A helical minibinder against PITH domain-containing protein 1

We start with a 75-residue minibinder that rests two helices against its target, PITH domain-containing protein 1 from Galloanserae.

The starting design: SIEELIRELTEEIARLKRIAREIKAAYEENLGDGELAEFLKDLWRAVKRRAHRLVIILYNIQEEQRQQEARRRNQ

The target: MADGHGHGHGHGAGRCGCCGANGGERGEAWGLHLKIDRGRLQCLNERREGSGARVFRAWEERGDREQFVESDEDAELLFNVPFTGSVKLKAVIVMGEDDGSHPSELRLFKNIPQMSFDDAAREPEQTFNLNPDPVGELEYPTKIARFSNVHDLSMYFPKNFGAETTKIFYIGLKGEWTEGHRHQVTICNYEALPNPGDHQLQPVTPHSRCVS

The two are predicted to dock like this:
């Protein structure tokens, strides 16, 4: 569905290297959508399954009003955006309508795989107060030192400008990507556990019990 | 079995989403009773949060299943 438009598009694959400085300045700098591990991309509280993935696309395709996500029954949306390597995130764009459904706040978290709404109570790395941006012209710069080694980006939109639900038509991610290897997170998880005497090995523990 | 657990979680998520819609409808019908409306709003949000927690759990179980399938093919 949404990945069909982002995958195999000739404009992305046919980018002319010699034209990168002219017509591709926003296109190249805003190309982190190509580095998303789409098989692990999640959008919690999306009304239509898969619609959250469609907002991460080429800058030139931002005007396609059929490609949007809407929240379900309240204003909250939470994106878990995993990358195929290490990302230095420099700025974001959030495009929506000026009808009350545009998100009014964005909280960014890094390196929390599969973040839940319960995790949103944590202190974010950065919070933005958003303005309605129907054309995608407002860039929100990150505190770059805090976003220099991002493998998992979480974007939490807790509220909007008064509509019952939140609509987002495009999310732009500006930055740099380094190919390759994820860091040694598994080993660090054992070392980072605060109480080794009574801890369990995360993430290899299967859930054999129901949670209430 | 993992397959049974996946089926049960999928059904429970669907049930919780339906329950949340019913609670929201009750909230909208009782907006004039502030105490009841606040209770229903809080309940509606709690049910939605539980559904979303189960979505994360389901994903982790499905990832475990995929890893077990990969190991079997390597043998």
């Amino acid at each position: 569905m949404a990945d069909g438009h982002g995958h195999g598009h000739g404009h992305g694959a046919g980018r002319c290297g010699c034209c990168g400085a002219n017509g591709g300045e926003r296109g190249e700098a805003w190309g982190l959508h190509l580095k998303i591990d789409r098989g692990r991309l999640q959008c919690l509280n999306e009304r239509r399954e898969g619609s959250g993935a469609r907002v991460f696309r080429a800058w030139e395709e931002r005007g396609d009003r059929e490609q949007f996500v809407e929240s379900d029954e309240d204003a909250e949306l939470l994106f878990n955006v995993p990358f195929t390597g290490s990302v230095k995130l420099k700025a974001v764009i959030v495009m929506g309508e000026d009808d009350g459904s545009h998100p009014s706040e964005l909280r960014l978290f890094k390196n929390i795989p599969q973040m839940s709404f319960d995790d949103a109570a944590r202190e974010p790395e950065q919070t933005f107060n958003l303005n309605p941006d129907p054309v995608g012209e407002l860039e929100y710069p990150t505190k770059i030192a805090r976003f220099s080694n991002v493998h998992d980006l979480s974007m939490y939109f807790p509220k909007n400008f008064g509509a019952e639900t939140t609509k987002i038509f495009y999310i732009g991610l500006k930055g740099e990507w380094t190919e390759g290897h994820r860091h040694q997170v598994t080993i660090c998880n054992y070392e980072a556990l605060p109480n080794p005497g009574d801890h369990q090995l995360q993430p290899v523990t299967p859930h054999s019990r129901c949670v209430s | 079995s993992i397959e049974e657990l996946i089926r049960e979680l999928t059904e429970e998520i669907a049930r919780l989403k339906r329950i949340a819609r019913e609670i929201k409808a009750a909230y909208e019908e009782n907006l004039g009773d502030g105490e009841l409306a606040e209770f229903l709003k809080d309940l509606w949000r709690a049910v939605k949060r539980r559904a979303h927690r189960l979505v994360i759990i389901l994903y982790n179980i499905q990832e475990e299943q995929r890893q077990q399938e990969a190991r079997r093919r390597n043998q």

The binder's first helix presents Arg21 and Lys24 to acidic target loops carrying Asp72, Glu73 and Glu164. Its second helix makes most of the contacts: Trp44 and Lys48 meet the target's Asp74, His52 and Ile56 cover the target's Phe117 and Leu44, and Asn60 reaches the target's Gln114. Every structure and binding effect here is a model's prediction, and none is an experimental finding. Each variant makes substitutions in the best binder so far, the incumbent, and is compared with it.

1. If we change tryptophan 44 to tyrosine, the binder is predicted to bind far better. Tryptophan lies against the target's Glu73 and Asp74, whereas tyrosine both touches Asp74 and hydrogen bonds to it. The pose shifts, and binder Lys24 gains a salt bridge to Glu73. A hydroxyl able to reach a carboxylate plausibly suits this acidic loop. This variant becomes the incumbent.

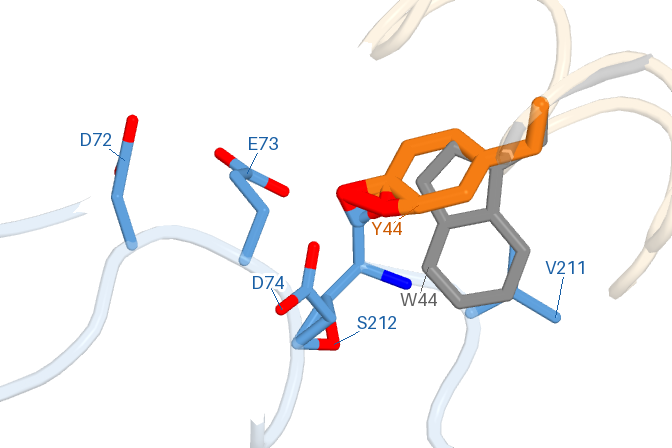
Tyrosine 44 (orange) replaces tryptophan (gray) near target Glu73 and Asp74 (blue), with the old binder laid onto the new pose. Dashes in these pictures mark polar contacts in a single prediction; the discussion ignores those that don't recur across predictions.

2. With tyrosine 27 to phenylalanine, computed binding strength seems level with the incumbent. Neither ring keeps contact with the target, so the hydroxyl appears dispensable. We keep tyrosine.

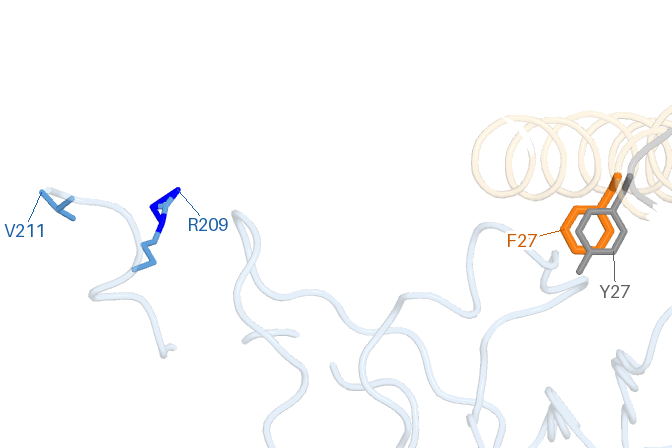
Tyrosine 27 to phenylalanine, with target Arg209 and Val211.

3. When lysine 41 to aspartate is introduced, the modelled complex is about as tight as before. The pose moves, but neither residue steadily engages the target, which may be why reversing the charge matters so little. The incumbent stands.

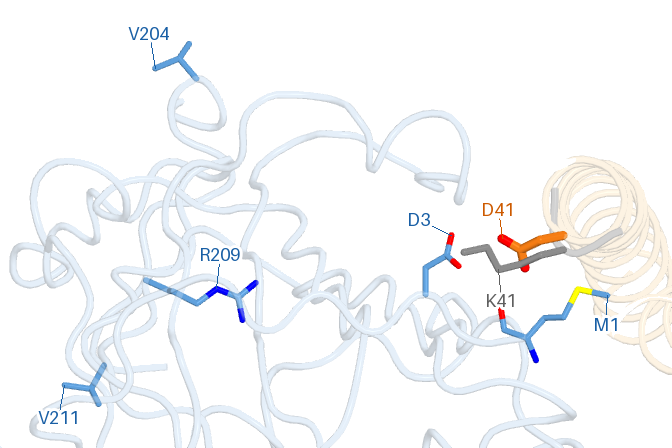
Lysine 41 to aspartate, with target Asp3, Arg209 and Val211.

4. Following lysine 24 to tyrosine, the complex is predicted to be less stable. Tyrosine hydrogen bonds to the target's Glu164 and Glu73 backbone, but gives up lysine's salt bridges to both glutamates. New contacts in the shifted pose apparently cannot make up for the missing charge, and lysine stays.

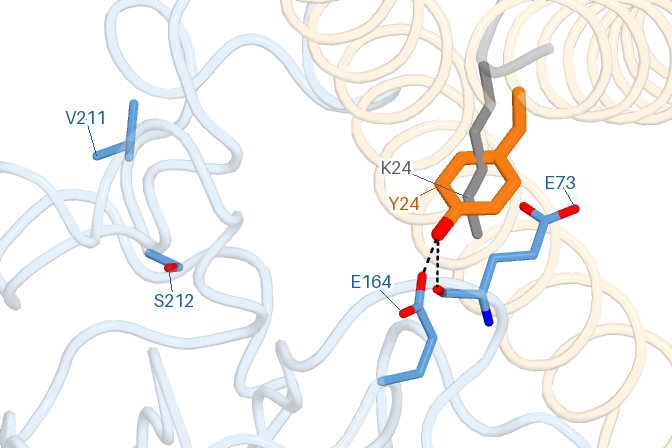
Lysine 24 to tyrosine, with target Glu73 and Glu164.

5. For glutamate 63 to tyrosine, predicted affinity increases. Glutamate has no steady partner, while the ring lies against the target's Gly39 and Arg40, probably extending the useful interface. As the binder resettles, its Arg66 hydrogen bonds to the target's Gly39 backbone, and its Tyr59 moves from that backbone to the backbone of target Cys43. We carry Tyr63 forward.

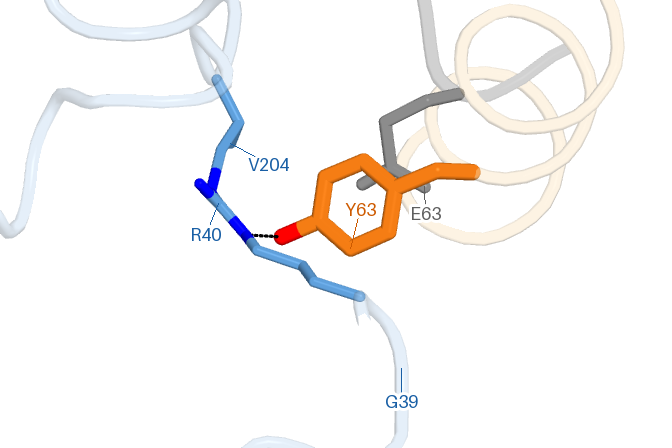
Glutamate 63 to tyrosine, with target Gly39 and Arg40.

6. The computed outcome for isoleucine 57 to valine is a wash. Neither side chain holds on to the target, and a new contact between binder Val55 and target Leu44 brings no evident benefit. Isoleucine remains.

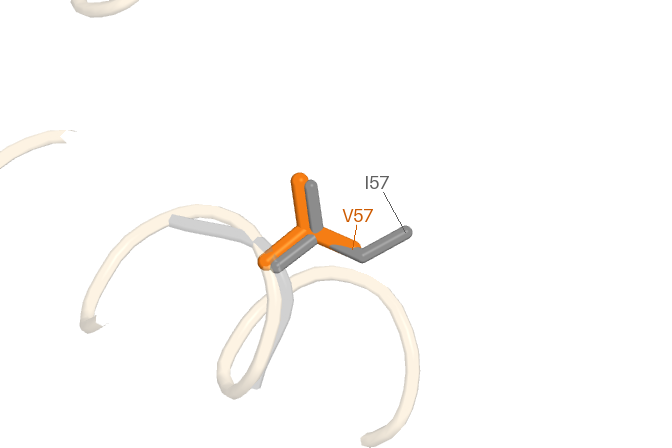
Isoleucine 57 to valine, with no target residue near enough to draw.

7. If we change isoleucine 56 to serine and glutamate 64 to phenylalanine, the design is expected to bind worse. Isoleucine nestles among the target's Leu44, Gln114 and Ser116, while serine only grazes Gln42 and Leu44. Position 64 has no lasting contact either way, so lost packing is the likelier cause, although the pair cannot prove it. We keep neither.

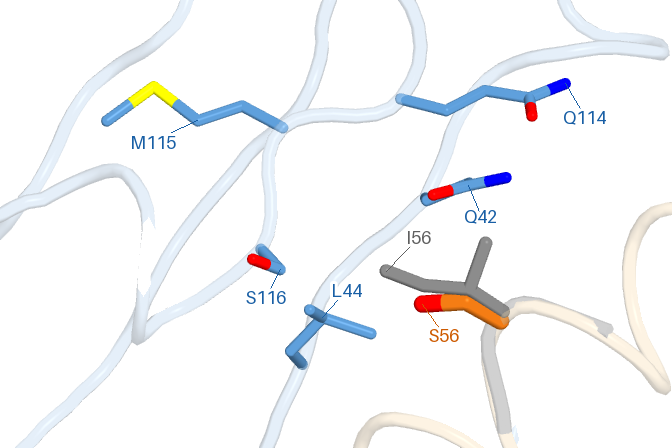
Isoleucine 56 to serine, with target Gln42, Leu44, Gln114 and Ser116.

8. With histidine 52 to methionine, predicted binding strength looks much like the incumbent's. Methionine covers the same target residues, Leu44, Asn45 and Phe117, without histidine's hydrogen bond to Asn45. That suggests packing matters more here than the bond. The incumbent is unchanged.

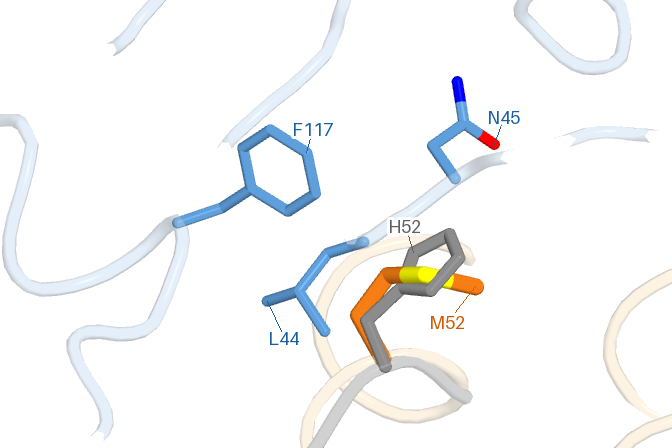
Histidine 52 to methionine, with target Leu44, Asn45 and Phe117.

9. When histidine 52 to methionine is introduced alongside isoleucine 61 to alanine, the modelled complex is tighter. Methionine sits as it does alone, and position 61 has no steady target contact before or after. Elsewhere, binder Tyr59 loses its bond to target Cys43 and leans on target Glu49, while binder Asn60 and Gln62 gain hydrogen bonds to target Gln42 and Glu49, respectively. Since methionine alone is neutral, alanine seems to help indirectly, at least in this pairing. Both enter the incumbent.

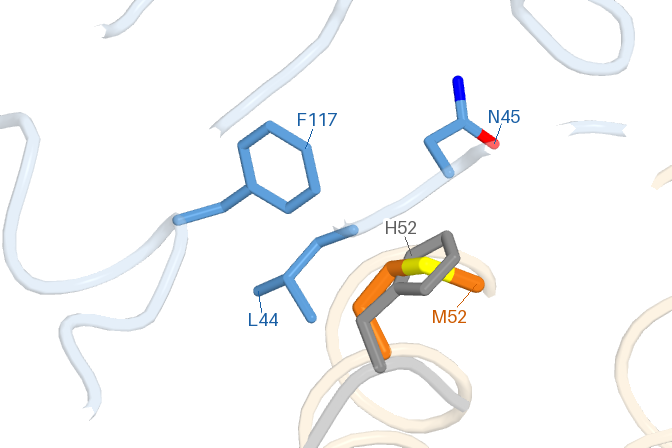
Histidine 52 to methionine in the paired variant, with target Leu44, Asn45 and Phe117.

10. Following lysine 17 to asparagine and lysine 48 to tyrosine, the predicted complex is far less stable. In the incumbent, Lys17 forms a salt bridge with target Asp72, while Lys48 forms one with target Asp74 and hydrogen bonds to the target's Asn45 and Asp72 backbone. The variant cannot be placed reliably, so its contacts are unknown. Removing two positive charges beside an acidic loop is a plausible cause, but we cannot divide the blame. Both lysines stay.

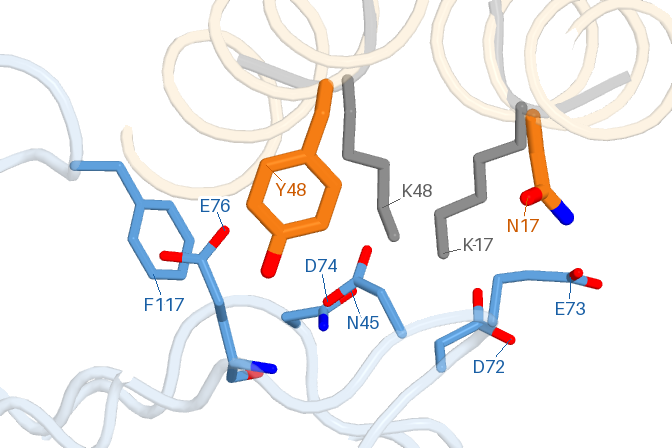
Lysine 17 to asparagine and lysine 48 to tyrosine, laid onto the earlier pose, with target Asn45, Asp72 and Asp74.

11. For lysine 24 to tyrosine with isoleucine 56 to tyrosine, computed affinity falls sharply. Position 24 now loses its hold on the target altogether. Binder Tyr56 touches target Gln42 and hydrogen bonds to target Gln114, but neither it nor binder Met52 covers target Leu44 any longer. Tyr24 is already unfavorable alone, and the bulky ring at 56 may add to the damage. We take neither.

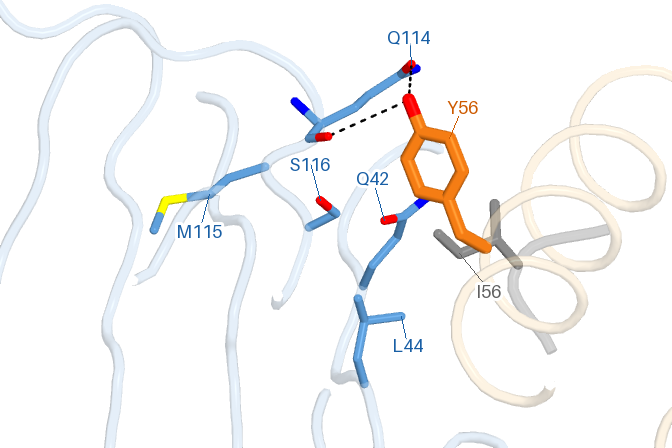
Isoleucine 56 to tyrosine, with target Gln42, Leu44 and Gln114.

12. The predicted outcome for arginine 49 to methionine is neither gain nor loss. The salt bridge to target Glu76 goes, but methionine still lies against target Phe117 and also meets Asp118, perhaps compensating. We retain arginine.

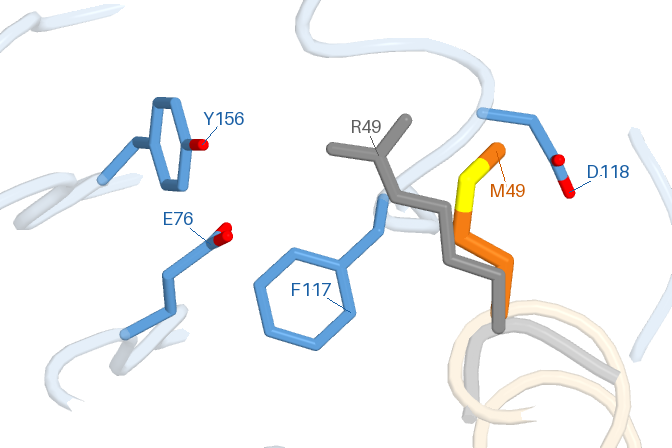
Arginine 49 to methionine, with target Glu76, Phe117 and Asp118.

13. If we change arginine 45 to lysine, the design is expected to bind about as well. In the incumbent, arginine only brushes target Glu76, so there seems little to lose when lysine finds no steady partner. The incumbent holds.

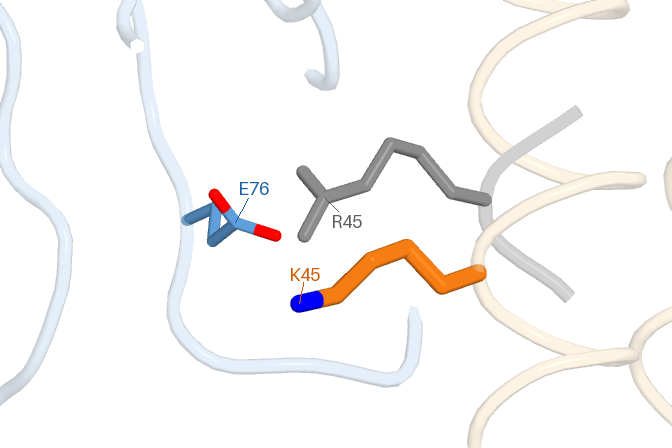
Arginine 45 to lysine, with target Glu76.

14. With arginine 53 to leucine, modelled binding strength seems on a par with the incumbent. A salt bridge to target Asp118 gives way to glancing contact with that residue and Ser116. The bridge apparently contributes little, as is common for ion pairs exposed to water. Arginine stays.

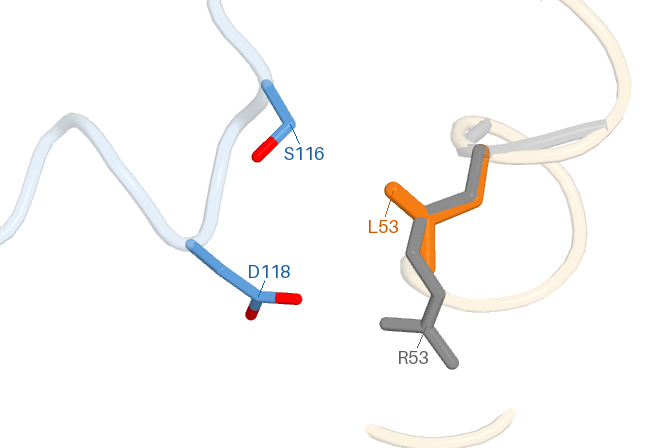
Arginine 53 to leucine, with target Ser116 and Asp118.

15. When arginine 21 to asparagine is introduced, the predicted complex is essentially no tighter or weaker. Both residues rest against target Glu73, and arginine forms no salt bridge in the incumbent, which may make its charge expendable. We leave it in place.

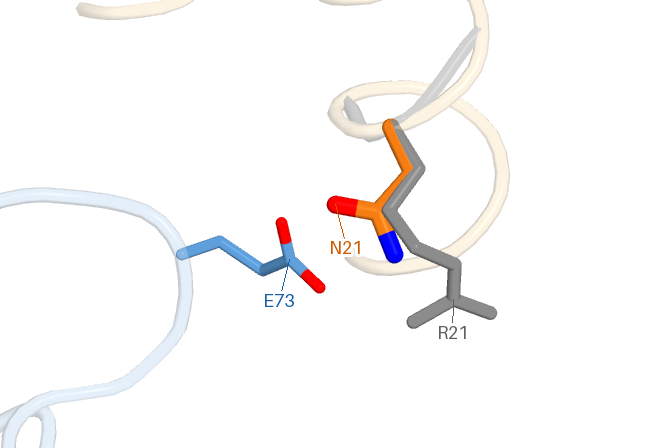
Arginine 21 to asparagine, with target Glu73.

16. Following lysine 48 to proline and arginine 53 to tyrosine, the complex is computed to be much less stable. Proline makes none of lysine's bonds to the target, the pose shifts, and binder Tyr44 lets go of target Asp74. Binder Tyr53 still reaches target Asp118, with a hydrogen bond in place of the salt bridge. Proline, which also tends to disrupt helices, is the stronger suspect, though it is not tested alone. Neither is kept.

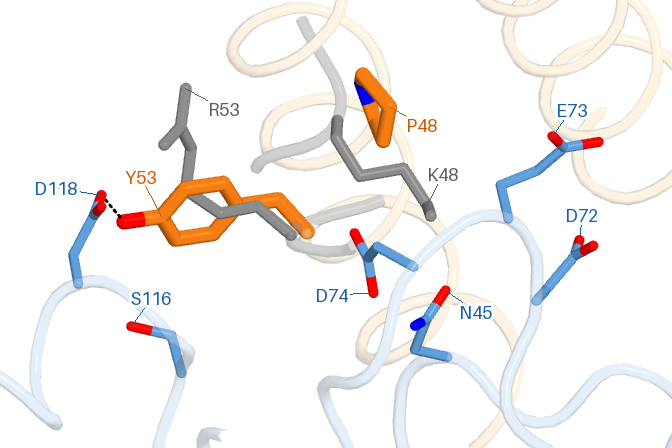
Lysine 48 to proline and arginine 53 to tyrosine, with target Asn45, Asp74 and Asp118.

17. For arginine 66 to tyrosine, predicted affinity is roughly maintained. The pose shifts and tyrosine finds no lasting contact, so arginine's hydrogen bond to the target's Gly39 backbone appears optional. The incumbent remains.

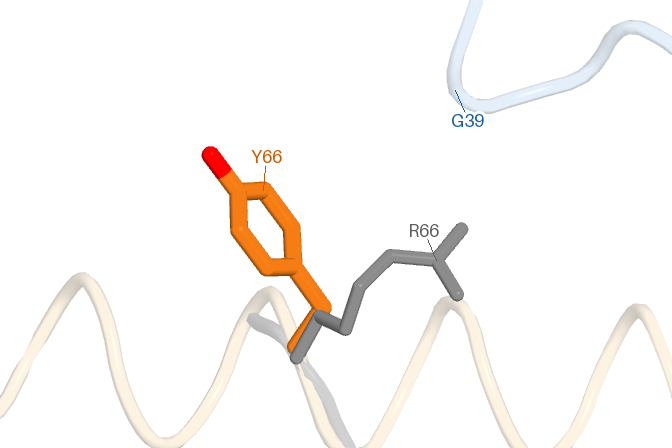
Arginine 66 to tyrosine, with target Gly39.

The best design overall is variant 9, predicted to bind far better than the start. It combines tryptophan 44 to tyrosine, histidine 52 to methionine, isoleucine 61 to alanine and glutamate 63 to tyrosine.

Its sequence: SIEELIRELTEEIARLKRIAREIKAAYEENLGDGELAEFLKDLYRAVKRRAMRLVIILYNAQYEQRQQEARRRNQ

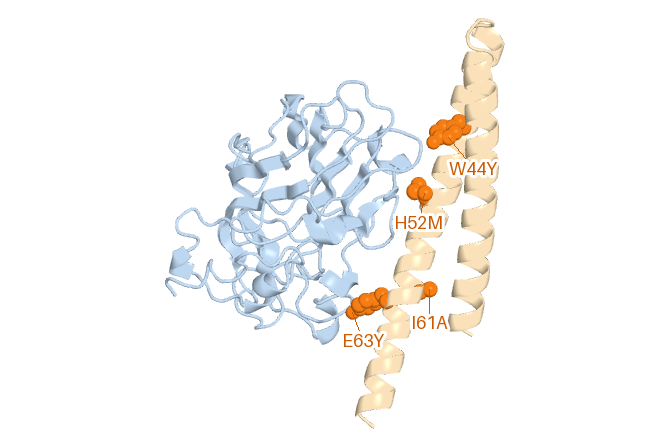
The final complex, with the target pale blue, the binder pale orange and the substituted side chains as orange spheres.

So what does this target want? At its acidic loops, the predictions favor positive charge and hydrogen bond donors on the binder: lysine at 24, tyrosine at 44 and, judging from paired substitutions, lysines at 48 and perhaps 17. Over the target's Leu44 and Phe117, they favor medium-sized side chains that pack well, with methionine or histidine at binder position 52 and isoleucine at 56. Farther along the helix, they favor tyrosine at 63 against the target's Gly39 and Arg40, and alanine at 61 in company with Met52.

Binder positions 21, 27, 41, 45, 49, 53, 57 and 66 each tolerate the substitution tried there alone, even where a salt bridge disappears. The predictions argue against removing the lysines that grip the target's Asp72 to Asp74 loop and, less directly, against proline within the second helix or a very small or bulky side chain at 56.